The binder covers a patch of strands and loops on a CheW-like domain-containing protein from Pseudomonadota, where leucine, valine and phenylalanine side chains lie among polar groups. It is a nanobody, numbered sequentially along its chain rather than by an antibody scheme.

Target sequence: MAKRSSLREFQQNLARRLAEASTADRRGLLGFQAGSESWLIDLTEAGEIMPPPPLSIVPLTRSWFRGLANVRGALYGVVDLAQFHGEAAITPSGRARLLLIGARLGIHCALLVSHSLGLRSADDFEVDVGEEDRPWVAQRLRDAQGQLWLQVDVTKLLASPQFLDAGLE

Starting binder: QVQLQESGGGLVQAGGSLRLSCAGSGRTSSIFGMAWFRQAPGKEREFVSSIFWGIGITVYRDSVKGRFTIARDNAANAVYLQMNSLKPEDTAVYYCAALGSDTKVYYWGQGTQVTVSS

This is the structural model for those sequences.
Amino acid sequence: MAKRSSLREFQQNLARRLAEASTADRRGLLGFQAGSESWLIDLTEAGEIMPPPPLSIVPLTRSWFRGLANVRGALYGVVDLAQFHGEAAITPSGRARLLLIGARLGIHCALLVSHSLGLRSADDFEVDVGEEDRPWVAQRLRDAQGQLWLQVDVTKLLASPQFLDAGLE
Amino acid sequence: QVQLQESGGGLVQAGGSLRLSCAGSGRTSSIFGMAWFRQAPGKEREFVSSIFWGIGITVYRDSVKGRFTIARDNAANAVYLQMNSLKPEDTAVYYCAALGSDTKVYYWGQGTQVTVSS
């Protein structure tokens, strides 16, 4: 009787702690620069961030599709996020990074970004009421310094016609 | 040490549909994607379509875009090419090809004939 009550209380507390940890993780954001724009991604949608490895070119693809990266035996399609939005191609410099995305969707995609801007909390932002025509921008946010940040919706990005038509220009 | 076997070729009337399949056997863990090529009599082998594992992007030759669809059959460790709205100029031997992580062809299948009649 008493041991079963204690075990039940332990299991309930453990389930609550796991739910709270999962909720806290969902409020975490990773910031990154892509060309002229500052972006945010929910940590639950972000995979590894890493220096860009050498890329293998896929012929007959758009210029913003930079090729394939082999990351520990898995291939990722590399999209230059600045170039995808019509800006100049990101130079693979020491600050440039690959941000792996799409794992929850079963898709191996990586965003080539200009540099990391580090971890952020959703509580550090206020919603910006400006207009946004891109479906893969989940929301526009402003920080305490007034800087505009764009939160990416990974599911909408990877499902967009513009992204899916990476073949031949 | 990979062997590729195409199937699904045949004779079809113009405007019809055909589905090609390519199954790989052997050390398939060294394959990172598949492509389809075709060769008509007296012509050079030409690229048709490609797909790489786990990547949501497919590539098509312009003349087949919108008519052909490449997809992976994960259960069979195979790739298929769905060919719709077929034209006589699609008549060729179709080859599947196994791609490495460097996007190069490492293995070729034996080919399957597709004939589109008027």
């Amino acid at each position: 009787m008493a041991k079963r009550s204690s075990l039940r209380e332990f299991q309930q507390n453990l389930a609550r702690r796991l739910a709270e940890a999962s909720t806290a993780d969902r409020r975490g954001l990773l910031g990154f620069q892509a060309g002229s724009e500052s972006w945010l991604i929910d940590l639950t949608e972000a995979g590894e961030i890493m220096p860009p490895p050498p890329l293998s070119i896929v012929p007959l693809t758009r210029s913003w599709f930079r090729g394939l990266a082999n990351v520990r035996g898995a291939l990722y399609g590399v999209v230059d996020l600045a170039q995808f939005h019509g800006e100049a191609a990101i130079t693979p410099s020491g600050r440039a990074r690959l941000l792996l995305i799409g794992a929850r969707l079963g898709i191996h995609c990586a965003l080539l970004v200009s540099h990391s801007l580090g971890l952020r909390s959703a509580d550090d932002f206020e919603v910006d009421v400006g207009e946004e025509d891109r479906p893969w921008v989940a929301q526009r946010l402003r920080d305490a310094q007034g800087q505009l940040w764009l939160q990416v919706d990974v599911t909408k990005l990877l499902a967009s016609p513009q992204f899916l038509d990476a073949g031949l220009e | 040490q990979v062997q590729l076997q195409e199937s699904g070729g045949g004779l079809v009337q113009a405007g019809g549909s055909l589905r090609l399949s390519c199954a790989g056997s052997g050390r398939t863990s060294s394959i990172f994607g598949m492509a389809w090529f075709r060769q008509a009599p007296g012509k050079e082998r030409e690229f048709v379509s490609s797909i790489f594992w786990g990547i949501g992007i497919t590539v098509y030759r312009d003349s087949v875009k919108g008519r052909f669809t490449i997809a992976r059959d994960n259960a069979a460790n195979a790739v298929y090419l769905q060919m719709n709205s077929l034209k006589p100029e699609d008549t060729a031997v179709y080859y599947c090809a196994a791609l490495g992580s460097d996007t190069k062809v490492y293995y070729w299948g034996q080919g399957t004939q597709v004939t589109v009649s008027s």

None of these binders has been made or tested; all structures and binding effects are computed. Each mutant is compared with the parent sequence, the best design up to that point.

## Mutant 1: position 54

The binder's Gly54, in CDR2, forms a backbone-to-backbone hydrogen bond with the target's His108. Does changing Gly54 to Val make a weaker binder?

Yes, it is predicted to be much weaker, with no reliable placement on the target. Where two backbones approach this closely, a branched, purely nonpolar side chain may be hard to accommodate.

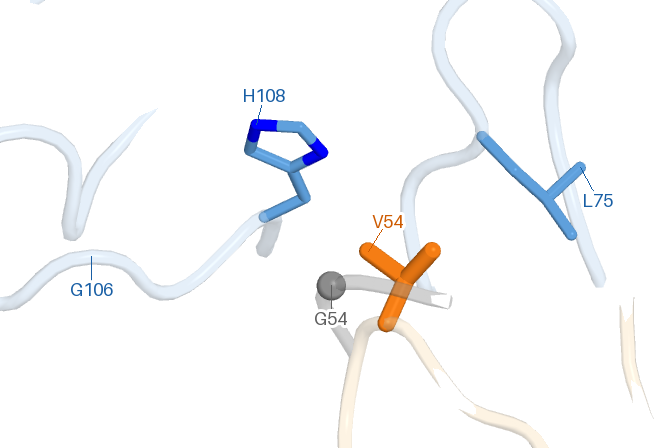
Gly54 to Val near the target's Leu75, Gly106 and His108, with the old side chain in gray, the new in orange and target residues in blue. In every panel, a dashed line is a polar contact in that particular model; the discussion ignores those that don't recur across predictions.

## Mutant 2: position 52

The binder's Phe52, also in CDR2, rests against the target's Val58, Leu68 and Leu75. Would Phe52 to Val hurt how the binder sticks?

Yes, it is predicted to hurt badly, and the complex becomes uncertain. Valine is hydrophobic too, but probably too short to span the cluster that the ring covers.

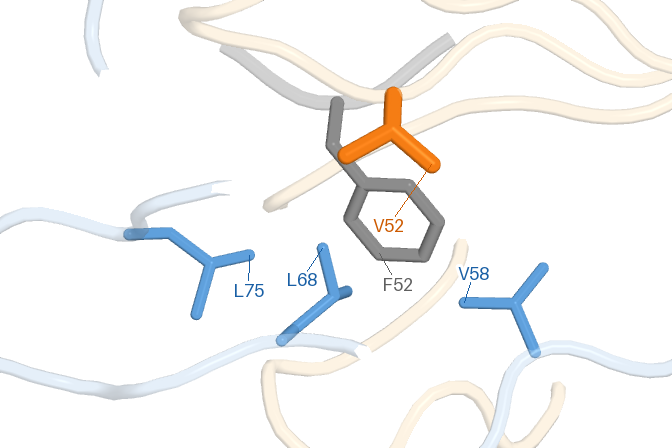
Phe52 to Val beside the target's Val58, Leu68 and Leu75.

## Mutant 3: positions 57, 58 and 103

The binder's Ile57 touches the target's Phe65, Phe163 and Ala166, while its Thr58 has no steady partner. Its Thr103, in CDR3, meets the target's Ser56 and Leu68 and hydrogen-bonds to the backbone of target Ile57. Would Ile57 to Ala, Thr58 to Ile and Thr103 to His help or hurt?

Together they are expected to hurt greatly, and no dependable pose emerges. Alanine gives up hydrophobic surface and histidine adds bulk, but the blame cannot be divided.

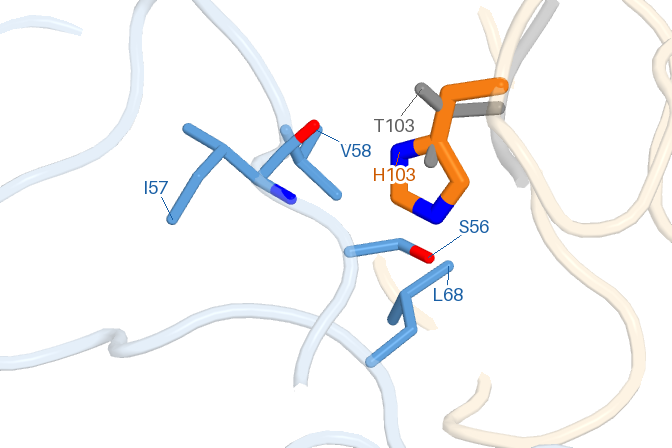
Thr103 to His, overlaid on the parent's pose, with the target's Ser56, Ile57, Val58 and Leu68.

## Mutant 4: positions 32, 52 and 54

The binder's Phe32, in CDR1, shares the target's Leu75 with Phe52, and Gly54 bonds to target His108. Should Phe32 to Arg, Phe52 to Trp and Gly54 to Pro count as a gain in binding?

No, the prediction is a large loss, with no clear docking. Arginine brings charge to a nonpolar contact, tryptophan needs more room, and proline lacks a backbone NH. Any of these could be responsible.

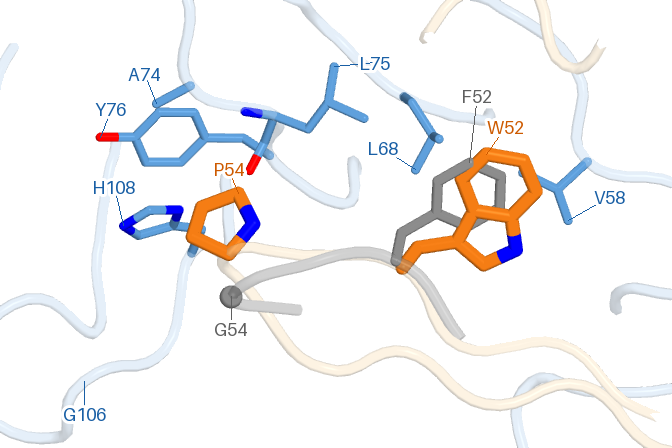
Gly54 to Pro and Phe52 to Trp, overlaid on the parent's pose, near the target's Val58, Leu68, Leu75 and His108.

## Mutant 5: positions 56, 101 and 103

The binder's Gly56 grazes the target's Ile107 and Leu164. Its Ser101 makes a backbone hydrogen bond to target Ser56 and touches Leu75, and its Thr103 bonds to the target's Ile57 backbone. Do Gly56 to Ala, Ser101 to Thr and Thr103 to Lys improve or worsen binding?

They worsen predicted binding sharply, leaving the pose unresolved. A long, charged lysine may fit poorly where threonine sits, though no change is isolated.

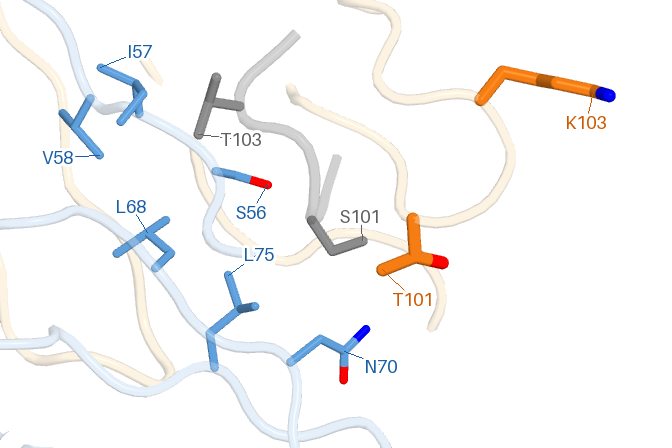
Thr103 to Lys and Ser101 to Thr, overlaid on the parent's pose, near the target's Ser56, Ile57, Asn70 and Leu75.

## Mutant 6: position 57

The binder's Ile57 lies against the target's Phe65, Phe163 and Ala166. Does Ile57 to Asp make a weaker binder?

Yes, far weaker in the prediction, which finds no convincing complex. A carboxylate here would probably have to shed water without gaining a polar partner.

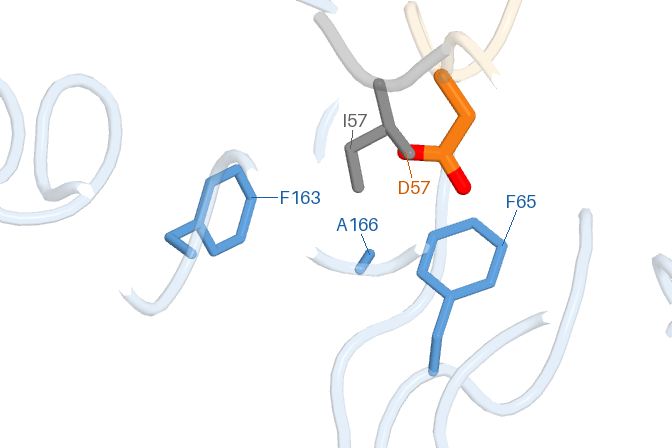
Ile57 to Asp, overlaid on the parent's pose, with the target's Phe65, Phe163 and Ala166.

## Mutant 7: positions 56, 59 and 103

The binder's Gly56 skims target Ile107 and Leu164, its Val59 touches target Leu60, and its Thr103 sits by target Ser56, Ile57 and Leu68. Would Gly56 to Thr, Val59 to Ala and Thr103 to Asn hurt binding?

Yes, they are predicted to hurt, and the binder's position is uncertain. Trimming Val59 may uncover the target's Leu60, but the individual effects are unknown.

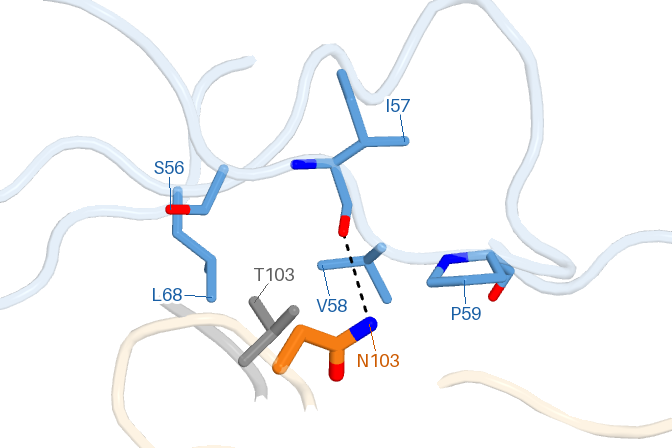
Thr103 to Asn near the target's Ser56, Ile57, Val58 and Leu68.

## Mutant 8: position 101

The binder's Ser101, in CDR3, touches the target's Leu75 and makes a backbone hydrogen bond to its Ser56. Would Ser101 to Leu help or hurt?

It is expected to hurt, and no trustworthy pose remains. Despite the neighboring target leucine, this spot may suit a compact polar side chain better than a larger hydrophobic one.

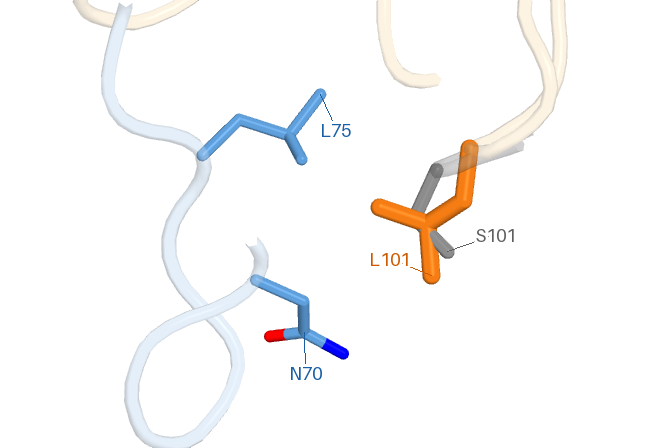
Ser101 to Leu beside the target's Asn70 and Leu75.

## Mutant 9: position 101

The binder's Ser101 again starts in contact with the target's Ser56 and Leu75. Should Ser101 to Asp count as a gain in binding?

Yes, it gains predicted binding and becomes the parent sequence. Asp101 keeps both contacts and adds a hydrogen bond to the target's Asn70, whose amide is a natural partner for a carboxylate. That bond plausibly explains the gain, which comes even though the binder's Asp62 now lies near the like-charged target Glu169.

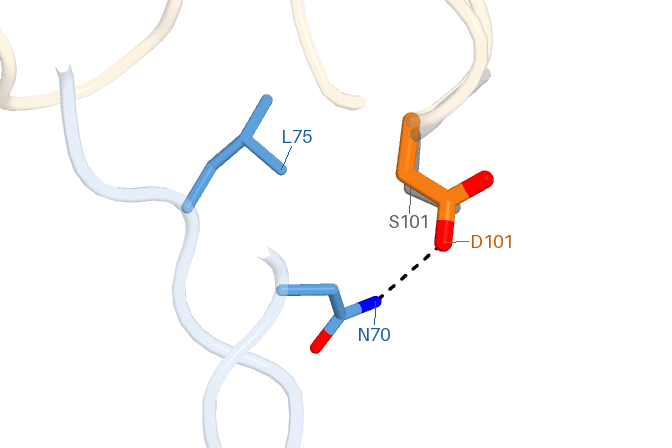
Ser101 to Asp beside the target's Asn70 and Leu75.

## Mutant 10: positions 55 and 57

The binder's Ile55 lies along the target's Leu75, Tyr76 and Gly77, and its Ile57 meets target Phe65, Phe163 and Ala166. Do Ile55 to Thr and Ile57 to Leu improve or worsen binding?

They improve predicted binding, and both join the parent sequence. Thr55 still touches target Leu75 and Tyr76, while Leu57 keeps Phe65 and shifts toward Val58 and Thr61. Leucine's different branching may fit better, though neither change is tried alone.

The unfavorable approach of binder Asp62 to target Glu169 disappears. So do a hydrogen bond from binder Lys65 to the target's Gly167 backbone and a contact between binder Thr103 and target Val58.

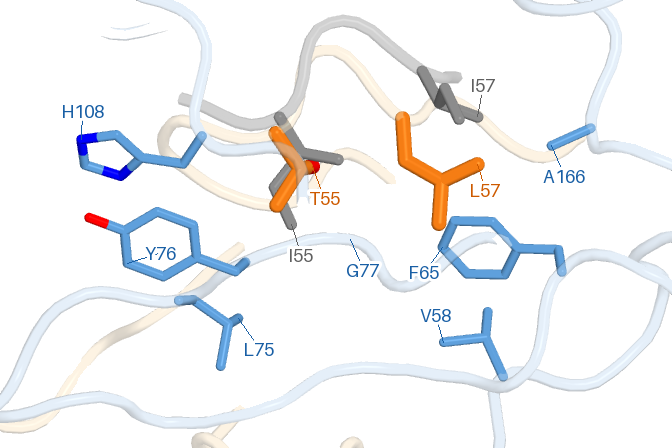
Ile55 to Thr and Ile57 to Leu near the target's Val58, Phe65, Leu75 and Tyr76.

## Mutant 11: position 32

The binder's Phe32 leans on the target's Leu75. Does Phe32 to Asn make a weaker binder?

Yes, it is predicted to be far weaker, with no settled pose. A small amide probably cannot cover the leucine as the ring does.

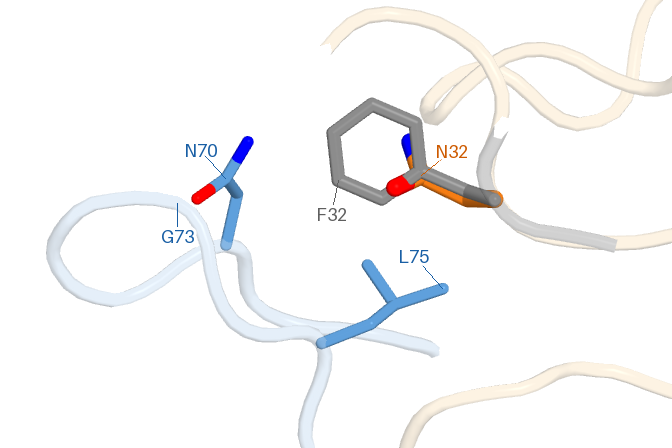
Phe32 to Asn, overlaid on the parent's pose, with the target's Asn70, Gly73 and Leu75.

## Mutant 12: positions 52 and 57

The binder's Phe52 covers target Val58, Leu68 and Leu75, and its Leu57 meets target Val58, Thr61 and Phe65. Would Phe52 to Gly and Leu57 to Asn hurt binding?

Yes, the predicted damage is large, and the binder cannot be placed reliably. Both changes remove hydrophobic surface, echoing the single changes at these positions.

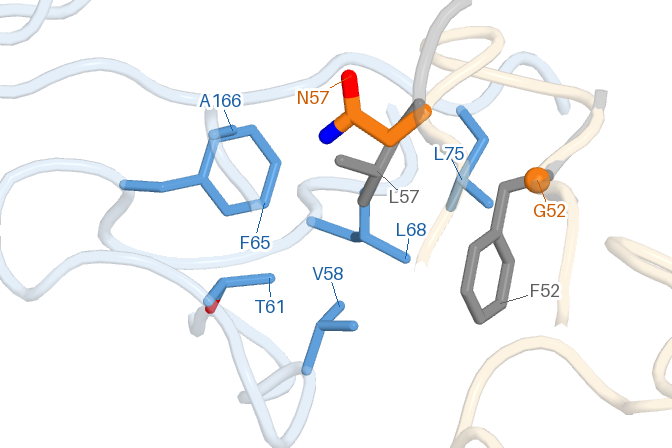
Leu57 to Asn and Phe52 to Gly, overlaid on the parent's pose, near the target's Val58, Phe65, Leu68 and Leu75.

## Mutant 13: positions 52, 56 and 103

The binder's Phe52 sits on target Val58, Leu68 and Leu75, and its Gly56 now has no steady contact. Its Thr103 touches target Ser56 and bonds to the target's Ile57 backbone. Would Phe52 to Tyr, Gly56 to Leu and Thr103 to Asn help or hurt?

They are predicted to help, and all three enter the parent sequence. Tyr52 keeps the ring's contacts, and Asn103 keeps the hydrogen bond but lets go of target Ser56. Leu56 reaches the target's Ile107, Leu158 and Leu164, and binder Lys65 gains contact with target Leu168 and Glu169.

Filling that hydrophobic patch with Leu56 is an attractive explanation, but it is not isolated. Asn103 also appears in mutant 7, so its own value is unclear.

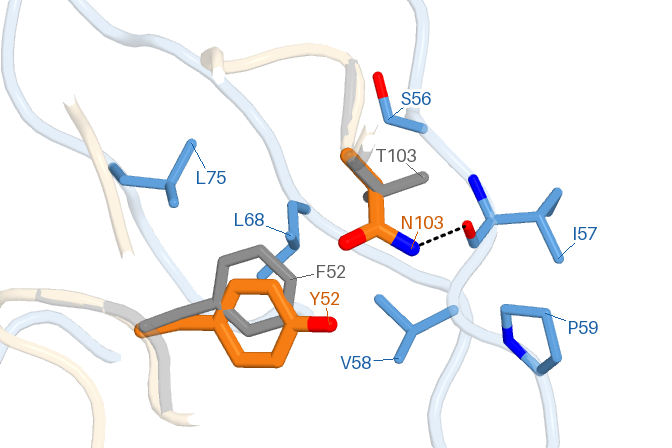
Phe52 to Tyr and Thr103 to Asn near the target's Ile57, Val58, Leu68 and Leu75.

## Mutant 14: positions 56 and 101

The binder's Leu56 nestles against target Ile107, Leu158 and Leu164, and its Asp101 hydrogen-bonds to target Ser56 and Asn70. Should Leu56 to Pro with Asp101 to Ser count as a gain in binding?

No, the pair loses predicted binding. Pro56 falls short of target Leu158, and Ser101 bonds to Asn70 but no longer to Ser56. The binder's Thr55 gains hydrogen bonds to the backbones of target Gly77 and His108 but leaves Tyr76, while its Tyr52 leaves Leu75. The new bonds apparently do not repay the lost contacts.

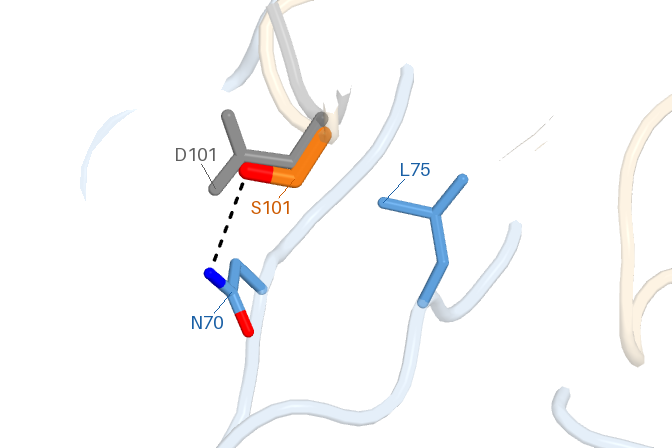
Asp101 to Ser beside the target's Asn70 and Leu75.

## Mutant 15: positions 54 and 56

The binder's Gly54 bonds to the target's His108 backbone, and its Leu56 meets target Ile107, Leu158 and Leu164. Do Gly54 to Thr and Leu56 to Tyr improve or worsen binding?

They worsen predicted binding. Thr54 keeps the backbone bond, touches His108 and adds a hydrogen bond to the target's Leu75 backbone, so a side chain can fit here. Tyr56, however, retains only Ile107. Losing the two target leucines may be the cost, though the changes are not separated.

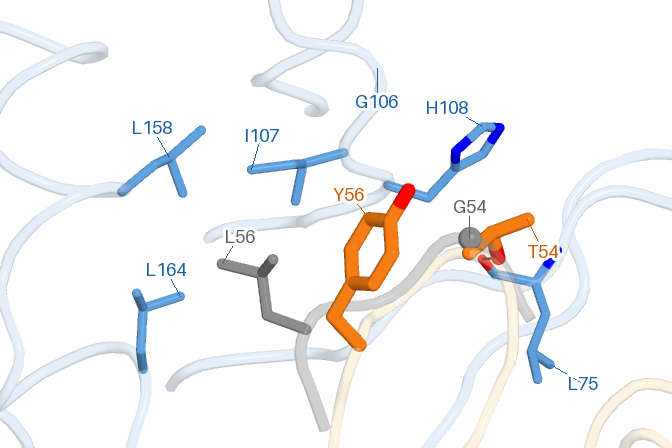
Gly54 to Thr and Leu56 to Tyr near the target's Leu75, Ile107, His108, Leu158 and Leu164.

## What the predictions favor

The best design is mutant 13, which carries Phe52 to Tyr, Ile55 to Thr, Gly56 to Leu, Ile57 to Leu, Ser101 to Asp and Thr103 to Asn. It is predicted to bind far better than the starting nanobody, with a confidently modelled interface.

Final binder: QVQLQESGGGLVQAGGSLRLSCAGSGRTSSIFGMAWFRQAPGKEREFVSSIYWGTLLTVYRDSVKGRFTIARDNAANAVYLQMNSLKPEDTAVYYCAALGDDNKVYYWGQGTQVTVSS

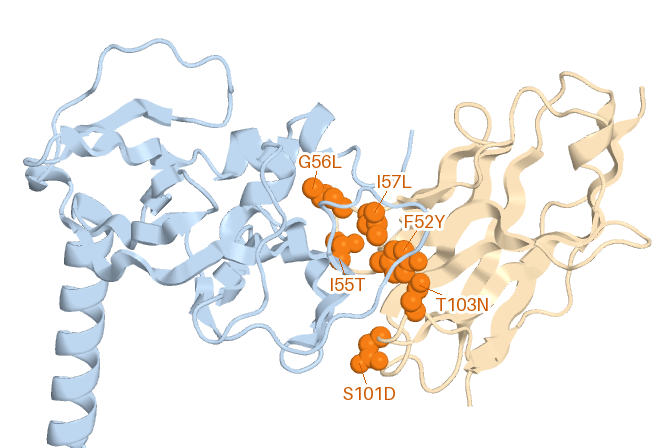
The final complex, with the target in pale blue, the binder in pale orange and side chains that differ from the start as orange spheres.

The predictions favor a hydrophobic core built mainly from CDR2. They keep aromatic rings at binder positions 32 and 52, over the target's Leu75 and its neighbors Val58 and Leu68. Leucine suits position 57, against target Phe65, and appears to suit position 56, against Ile107, Leu158 and Leu164. The binder's Phe47 and Val59 cover target Leu60.

Around this core, the favored binder residues are small or polar: Gly54 at the target's His108 backbone, Thr55 beside Tyr76, Asp101 at Asn70 and Ser56, and Thr or Asn at 103 for the Ile57 backbone.

The predictions argue against shrinking the rings at binder positions 32 and 52, or placing a negative charge at 57, valine at 54 or leucine at 101. Added hydrogen bonds do not appear to compensate when hydrophobic contact is lost around position 56.